Side-chain replacements in an antibody against a DUF2007 protein

The starting design is an antibody Fv modelled against a DUF2007 domain-containing protein from Rhodospirillales. Every structure and outcome here is a computed prediction, not a laboratory measurement. Residues are numbered sequentially along each chain, not by an antibody scheme.

Target: MKELLRTDNPVLLSWLTARLEGEGIEALVFDAHTSSAYGSGLLALRRRVMVDDDDLPRAKRLLDEVPADDL

Starting design: VH: QVQLVQSGAEVKKPGSSVKVSCKASGGKSPGYIISWVRQAPGQGLEYLGWILPLTGLPKYNEKFKGRVTITADKSTSTAYMELSSLRSEDTAVYYCARSDIGLYSHFLTLKYWGQGTMVTVSS VL: DVVMTQSPLSLPVTLGQPASISCRSSQSLLSSDGNNYLYWFQQRPGQSPRRLIYKASNRASGVPDRFSGSGSGTDFTLKISRVEAEDVGVYYCMQSSQELPTFGQGTKLEIK

Modelled complex:
Amino acid sequence: MKELLRTDNPVLLSWLTARLEGEGIEALVFDAHTSSAYGSGLLALRRRVMVDDDDLPRAKRLLDEVPADDL
Amino acid sequence: QVQLVQSGAEVKKPGSSVKVSCKASGGKSPGYIISWVRQAPGQGLEYLGWILPLTGLPKYNEKFKGRVTITADKSTSTAYMELSSLRSEDTAVYYCARSDIGLYSHFLTLKYWGQGTMVTVSS
Amino acid sequence: DVVMTQSPLSLPVTLGQPASISCRSSQSLLSSDGNNYLYWFQQRPGQSPRRLIYKASNRASGVPDRFSGSGSGTDFTLKISRVEAEDVGVYYCMQSSQELPTFGQGTKLEIK
């Protein structure tokens, strides 16, 4: 299992996991358990999206579809 | 180019329901959110809620919880907002707006707006 | 619940003069990523809202450079360097730092 992404954006997580599943890529979502209490707490709540090593290249190409939010 | 086209104006009686549609077309983003915002005559903007059409996941403003239902049909690229138990104070222009999903810690940008749908609630 | 407070609510301006609109939030909009999730919208008479500024200081595509946004944390400003007739309308700030955005009350800009 390899880390694909860390984010605190719940909508991005929901979209990404659904998109990966639609491509037949299993994704597991874990909390990032760094013992950090910095800032607003958004960083402290970041999630890790994990995929199988063999799926990582294809999963990264799916992430390339995600534009800069303000284009 | 992204376009949001909403259904036409409606006149409703108190106690009834209204369902407004918002058809999204164009654009290159693979993921987006549809928001619903209303504006009573001469008043400011009031946020109702949003939906992620890909999953059907909605989120509502608690002020409207129980009266508003937001849905989406992926096959037609159309989102819907239904408001029940209508009152005269629900008279407003109802807008849909689109936010594209990005990699950052933000997700509701309201970059694109529909033309608005006037809903009039009168006896 | 993040409360957004705009000032002034009414802003009469002479053509060609600068205008400034203040927006204050009840909570900091500065994220740990260094961005302020504060947006400005323009609504011309009879039209849908149009996004002017995203993330406090970035002009949206097609927005003239006479519009600028600034501020951080809880205090934000929209400036128009030289007001033109087409700038008449209502201006709204919006926070998008939470699961649901909230809007300011609006500032009506008029030519006097």

Heavy-chain P30, I33, W50, L52, L54 and I101 gather around a hydrophobic helical surface formed by target V11, L12, W15 and A18. The CDR-H3 loop also reaches target D8, N9 and P10. At the target's acidic tail, D70 forms a salt bridge with light-chain R51 and lies against light-chain Y54. This design is the first running best.

Heavy-chain H106F, F107S and K111A, when placed in the running best, shift predicted binding very unfavorably. Beforehand, H106 has no steady contact, F107 covers target N9, P10 and V11, and K111 hydrogen-bonds to the backbone of target L71. The variant cannot be placed reliably on the target. Losing the ring and the hydrogen bond is a plausible cause, but no single replacement can be blamed.

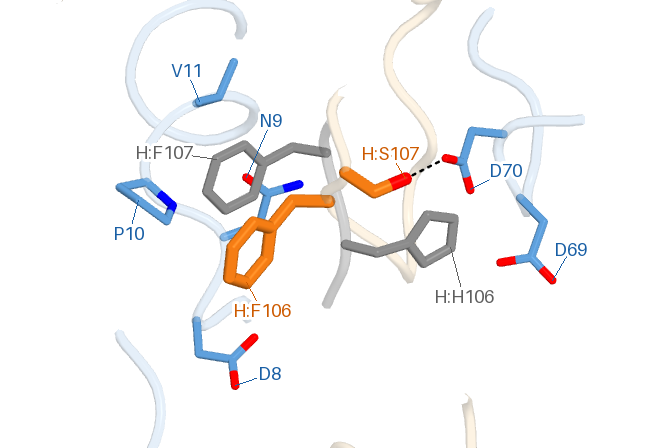
Heavy-chain H106F and F107S near target N9, P10 and V11, with old side chains gray, new ones orange and target residues blue. Only one of the repeated predictions is pictured each time, with dashes for its possible hydrogen bonds; the description keeps to bonds found in a majority of the models.

Carrying heavy-chain S29T and G31K with light-chain S32L, the modelled complex appears far less stable than the running best. The original residues only graze target P67, W15 and L43, respectively, and the variant has no dependable pose. Such faint contacts explain little, although lysine may need room that glycine does not.

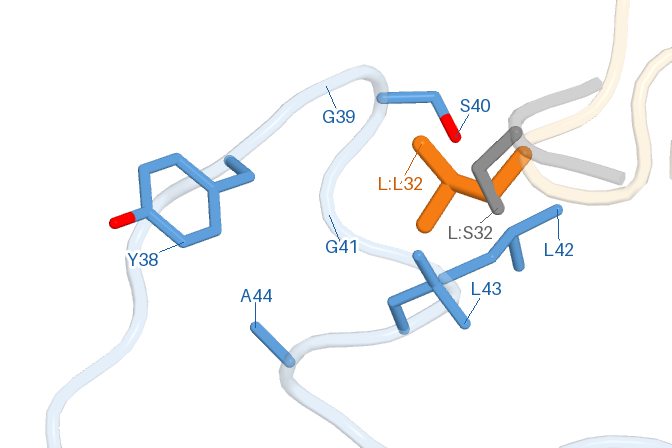
Light-chain S32L beside target L42, L43 and A44, with the variant overlaid on the earlier design's pose.

The variant with heavy-chain T109R and light-chain Y54D is predicted to bind more weakly than the running best. The threonine originally skims target D70 while the tyrosine rests against it, and afterward the binder's placement is uncertain. Arginine might suit the acidic tail, but aspartate removes a packing surface and may repel it.

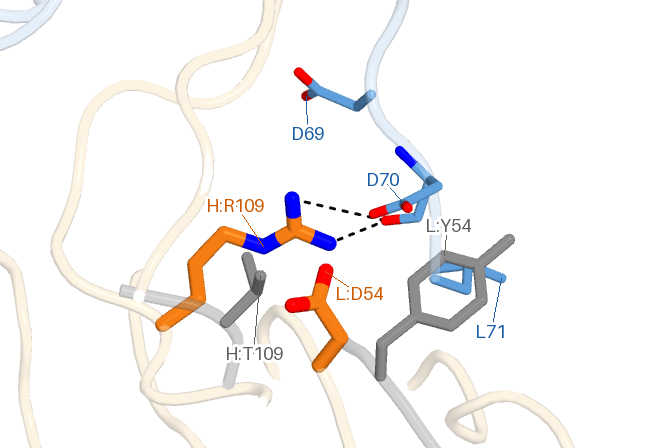
Heavy-chain T109R and light-chain Y54D near target D69, D70 and L71.

In comparison to the running best, the binder carrying heavy-chain Y104S shows essentially no change in predicted affinity. This position hydrogen-bonds to target N9 through its backbone, which serine does too, so the ring seems dispensable. Heavy-chain T55 gains contact with target S14, but the starting design stays.

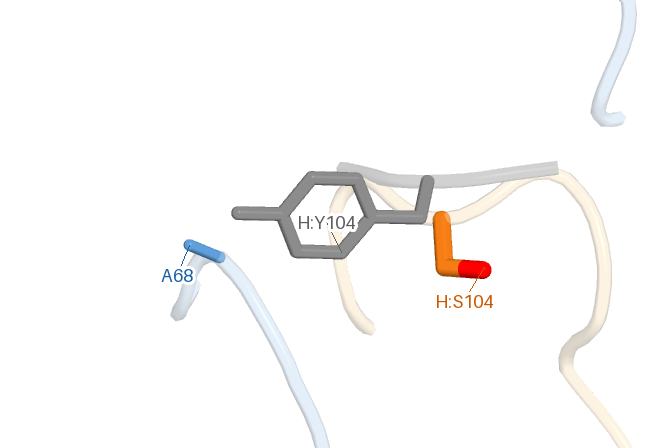
Heavy-chain Y104S beside target A68.

Predicted affinity for the heavy-chain I101S variant goes down sharply. Isoleucine nestles among target V11, L12 and W15, whereas with serine no trustworthy pose emerges. A small polar side chain probably cannot bury this hydrophobic patch.

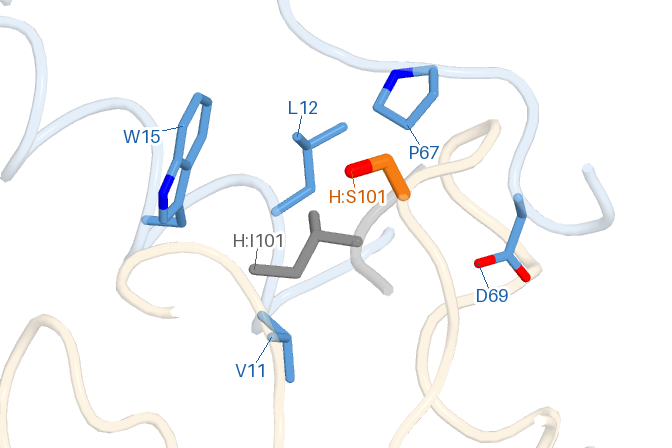
Heavy-chain I101S near target V11, L12 and W15, with the variant overlaid on the earlier design's pose.

After heavy-chain L54Y, Y104S and H106F, computed binding improves. The tyrosine keeps leucine's contacts with target W15 and A18 and extends to R19. The serine retains the backbone bond to target N9 and adds one to the backbone of A68. The phenylalanine covers target N9, P10 and V11, where histidine had no steady partner, and heavy-chain P30 picks up target V66. Broader packing may explain the gain, though this variant alone cannot divide the credit. All three replacements enter the running best.

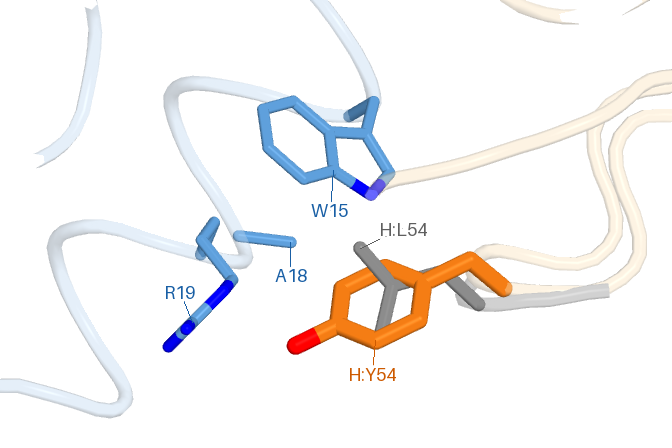
Heavy-chain L54Y beside target W15, A18 and R19.

Heavy-chain P30I and F106Y, placed in this running best, shift predicted binding very unfavorably. Isoleucine keeps the backbone hydrogen bond to target W15 and the contacts with E65 and V66, but loses proline's packing against W15. Tyrosine gives up target P10 and V11 and merely brushes D8 and N9, perhaps because its hydroxyl is costly to bury. Heavy-chain L103 also loses target A68. Either replacement could be responsible.

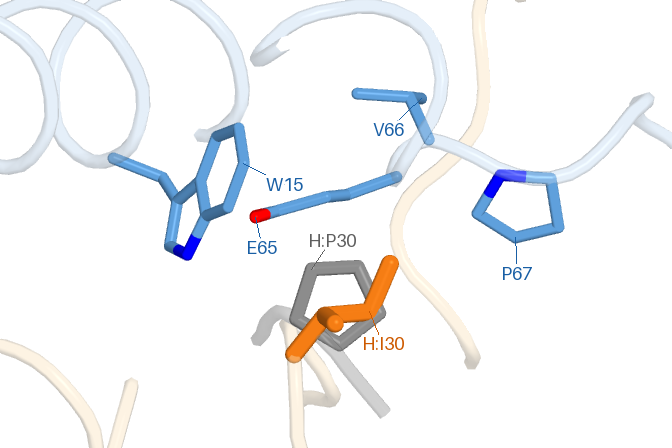
Heavy-chain P30I near target W15, E65, V66 and P67.

Carrying heavy-chain Y54L, the modelled complex appears less stable than the running best. This reversal isolates position 54 and shows that tyrosine contributes in its own right. Both side chains reach target W15, A18 and R19 here, so the contacts alone do not explain the difference. The broad ring may simply cover that surface better, and it stays.

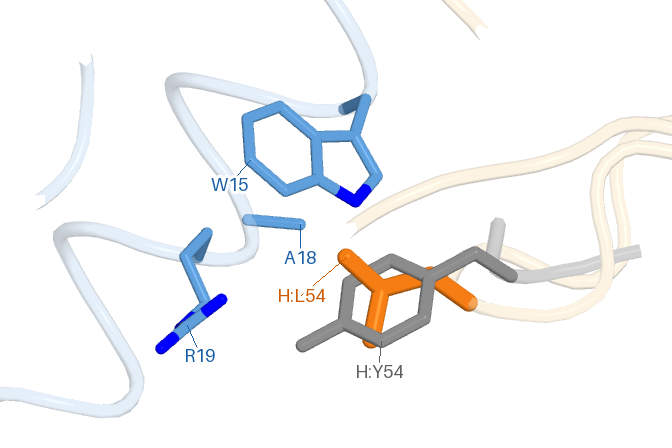
Heavy-chain Y54L beside target W15, A18 and R19.

The heavy-chain F107R variant and the running best are predicted to bind about equally. With heavy-chain F106 now on target N9, P10 and V11, F107 sits at the fringe, near target D69 and D70. Arginine only grazes D70 and forms no salt bridge, which suggests that a nearby opposite charge is not enough. The replacement is not kept.

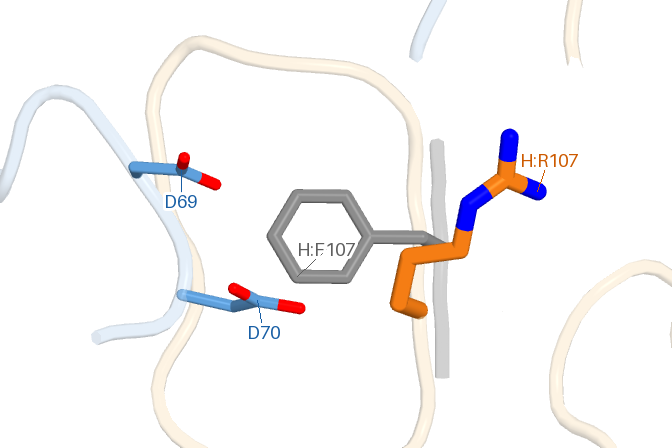
Heavy-chain F107R near target D69 and D70.

In comparison to the running best, the binder carrying heavy-chain S105K and light-chain S96G shows a gain in predicted affinity. Heavy-chain S105 hardly reaches target D8 and N9, while the longer lysine lies against D8 and forms a salt bridge with it. Light-chain position 96 has no steady target contact before or after, and heavy-chain P30 loses target V66. The charge pair is the likeliest explanation, though an indirect effect of the glycine cannot be excluded. Both replacements are carried forward.

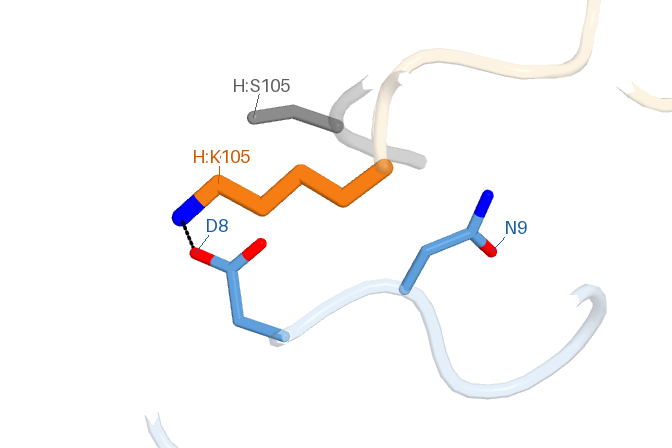
Heavy-chain S105K beside target D8 and N9.

Predicted affinity for the variant with heavy-chain T55A and L103I falls steeply. Alanine lacks the hydroxyl through which threonine hydrogen-bonds to target S14. Isoleucine keeps target V66, adds L63 and A68, and exchanges a backbone bond to D69 for one to P67. Heavy-chain S29 and K105 also gain hydrogen bonds, to target E65 and N9 respectively. New contacts therefore guarantee nothing: the lost hydroxyl, or strain from a beta-branched residue in the loop, may outweigh them.

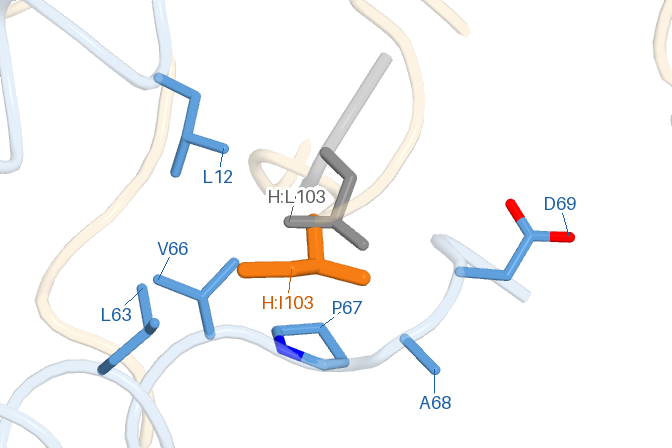
Heavy-chain L103I near target L63, V66, P67 and A68.

After heavy-chain L57F and T109A with light-chain K55L, computed binding is reduced. Heavy-chain position 57 loses its glancing contact with target S14, while position 109 still skims D70. The light-chain lysine lay close to target D69 and D70, and leucine engages neither. The bond from heavy-chain T55 to target S14 also disappears. That loss, or the removal of positive charge near the tail, could account for the result.

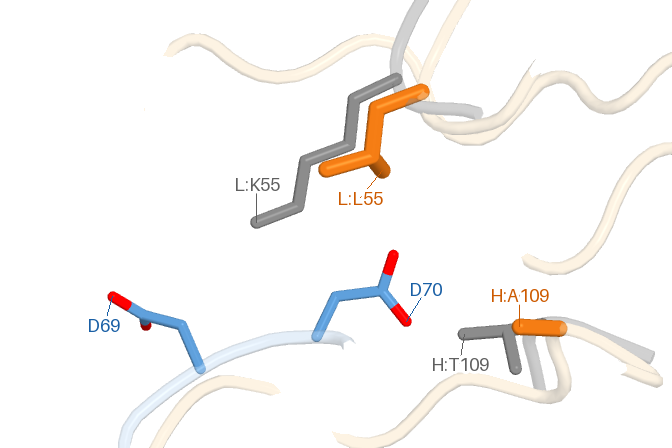
Light-chain K55L and heavy-chain T109A near target D69 and D70.

Heavy-chain W50M and T55H, when placed in the running best, shift predicted binding strongly for the worse. Tryptophan had rested on target V11 and threonine had bonded to S14, but the variant's pose is too uncertain to read. Flexible methionine may be a poor substitute for the flat ring, and histidine may be too bulky to reproduce threonine's bond.

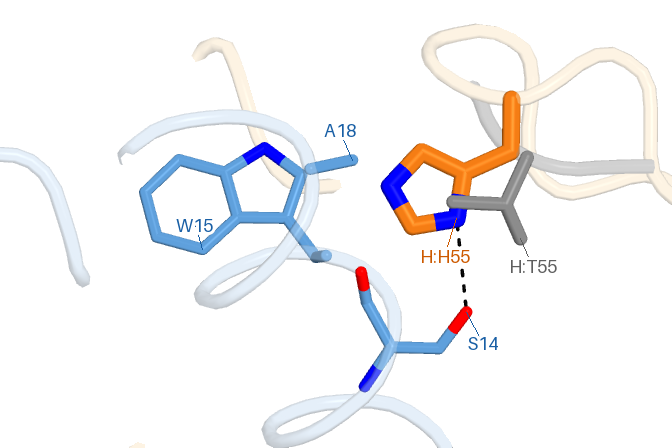
Heavy-chain T55H beside target S14, W15 and A18.

Carrying heavy-chain Y54N, the modelled complex appears much less stable than the running best. Asparagine retains target W15 but loses A18 and R19. Neighboring heavy-chain T55 loses its bond to target S14, although heavy-chain P30 regains target V66. The order of tyrosine, then leucine, then asparagine suggests that this site rewards a large, mostly nonpolar surface.

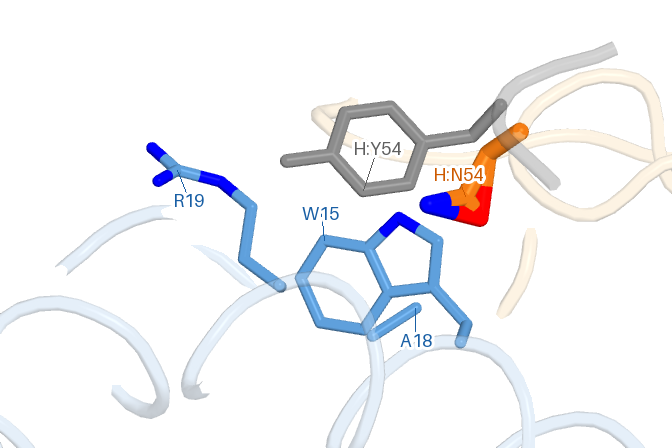
Heavy-chain Y54N beside target W15, A18 and R19.

The heavy-chain G102S variant is predicted to bind more tightly than the running best. Glycine's backbone bond to target N9 gives way to serine's contacts with P67, D69 and D70. Heavy-chain L103 takes over target L12 from heavy-chain I101, heavy-chain S104 gains a backbone bond with target A68, and heavy-chain K111 forms a salt bridge with target D70. A small addition seems to reseat the loop against the tail, and the replacement is kept.

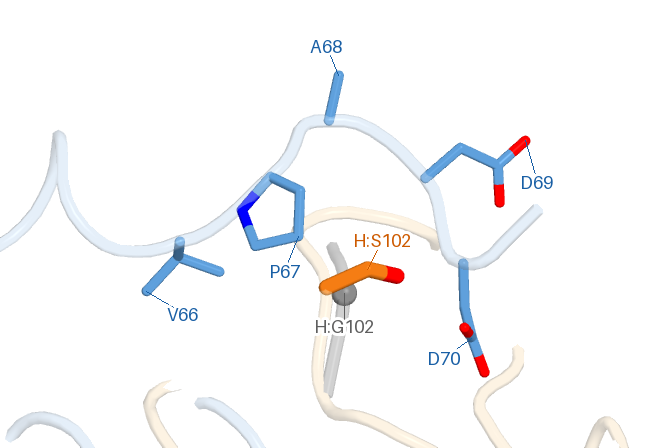
Heavy-chain G102S near target P67, A68, D69 and D70.

The best design overall carries heavy-chain L54Y, G102S, Y104S, S105K and H106F with light-chain S96G. It has a confidently modelled interface and is predicted to bind far better than the start.

Final design: VH: QVQLVQSGAEVKKPGSSVKVSCKASGGKSPGYIISWVRQAPGQGLEYLGWILPYTGLPKYNEKFKGRVTITADKSTSTAYMELSSLRSEDTAVYYCARSDISLSKFFLTLKYWGQGTMVTVSS VL: DVVMTQSPLSLPVTLGQPASISCRSSQSLLSSDGNNYLYWFQQRPGQSPRRLIYKASNRASGVPDRFSGSGSGTDFTLKISRVEAEDVGVYYCMQGSQELPTFGQGTKLEIK

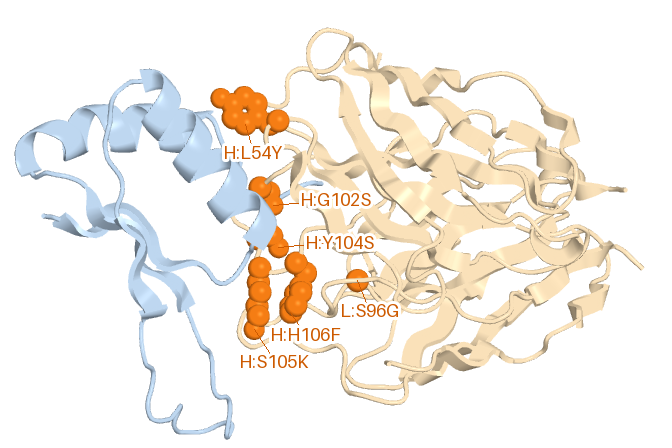
The final complex, with the target pale blue, the binder pale orange and side chains that differ from the start as orange spheres.

Against this target, the predictions favor hydrophobic cover for the helix from V11 to R19. Heavy-chain I101 and an aromatic residue at heavy-chain position 54 have the clearest support, since both were tested alone. Heavy-chain P30, I33, W50 and L52 complete that surface, and the hydroxyl of heavy-chain T55 suits target S14. They also favor a phenylalanine over target N9, P10 and V11, supplied by heavy-chain F106 in intermediate designs and by heavy-chain F107 in the starting and final ones.

Around this core, the predictions favor positive side chains that reach an acidic partner: heavy-chain K105 for target D8, heavy-chain K111 for target D70 and light-chain K55 for target D69. Serine suits heavy-chain position 102 beside the tail and suffices at 104, where the backbone makes the bonds. They disfavor small polar residues at heavy-chain positions 54 and 101. Less certainly, because these replacements came in groups, they also disfavor disturbing heavy-chain P30, W50, T55 or L103, or placing negative charge beside the acidic tail.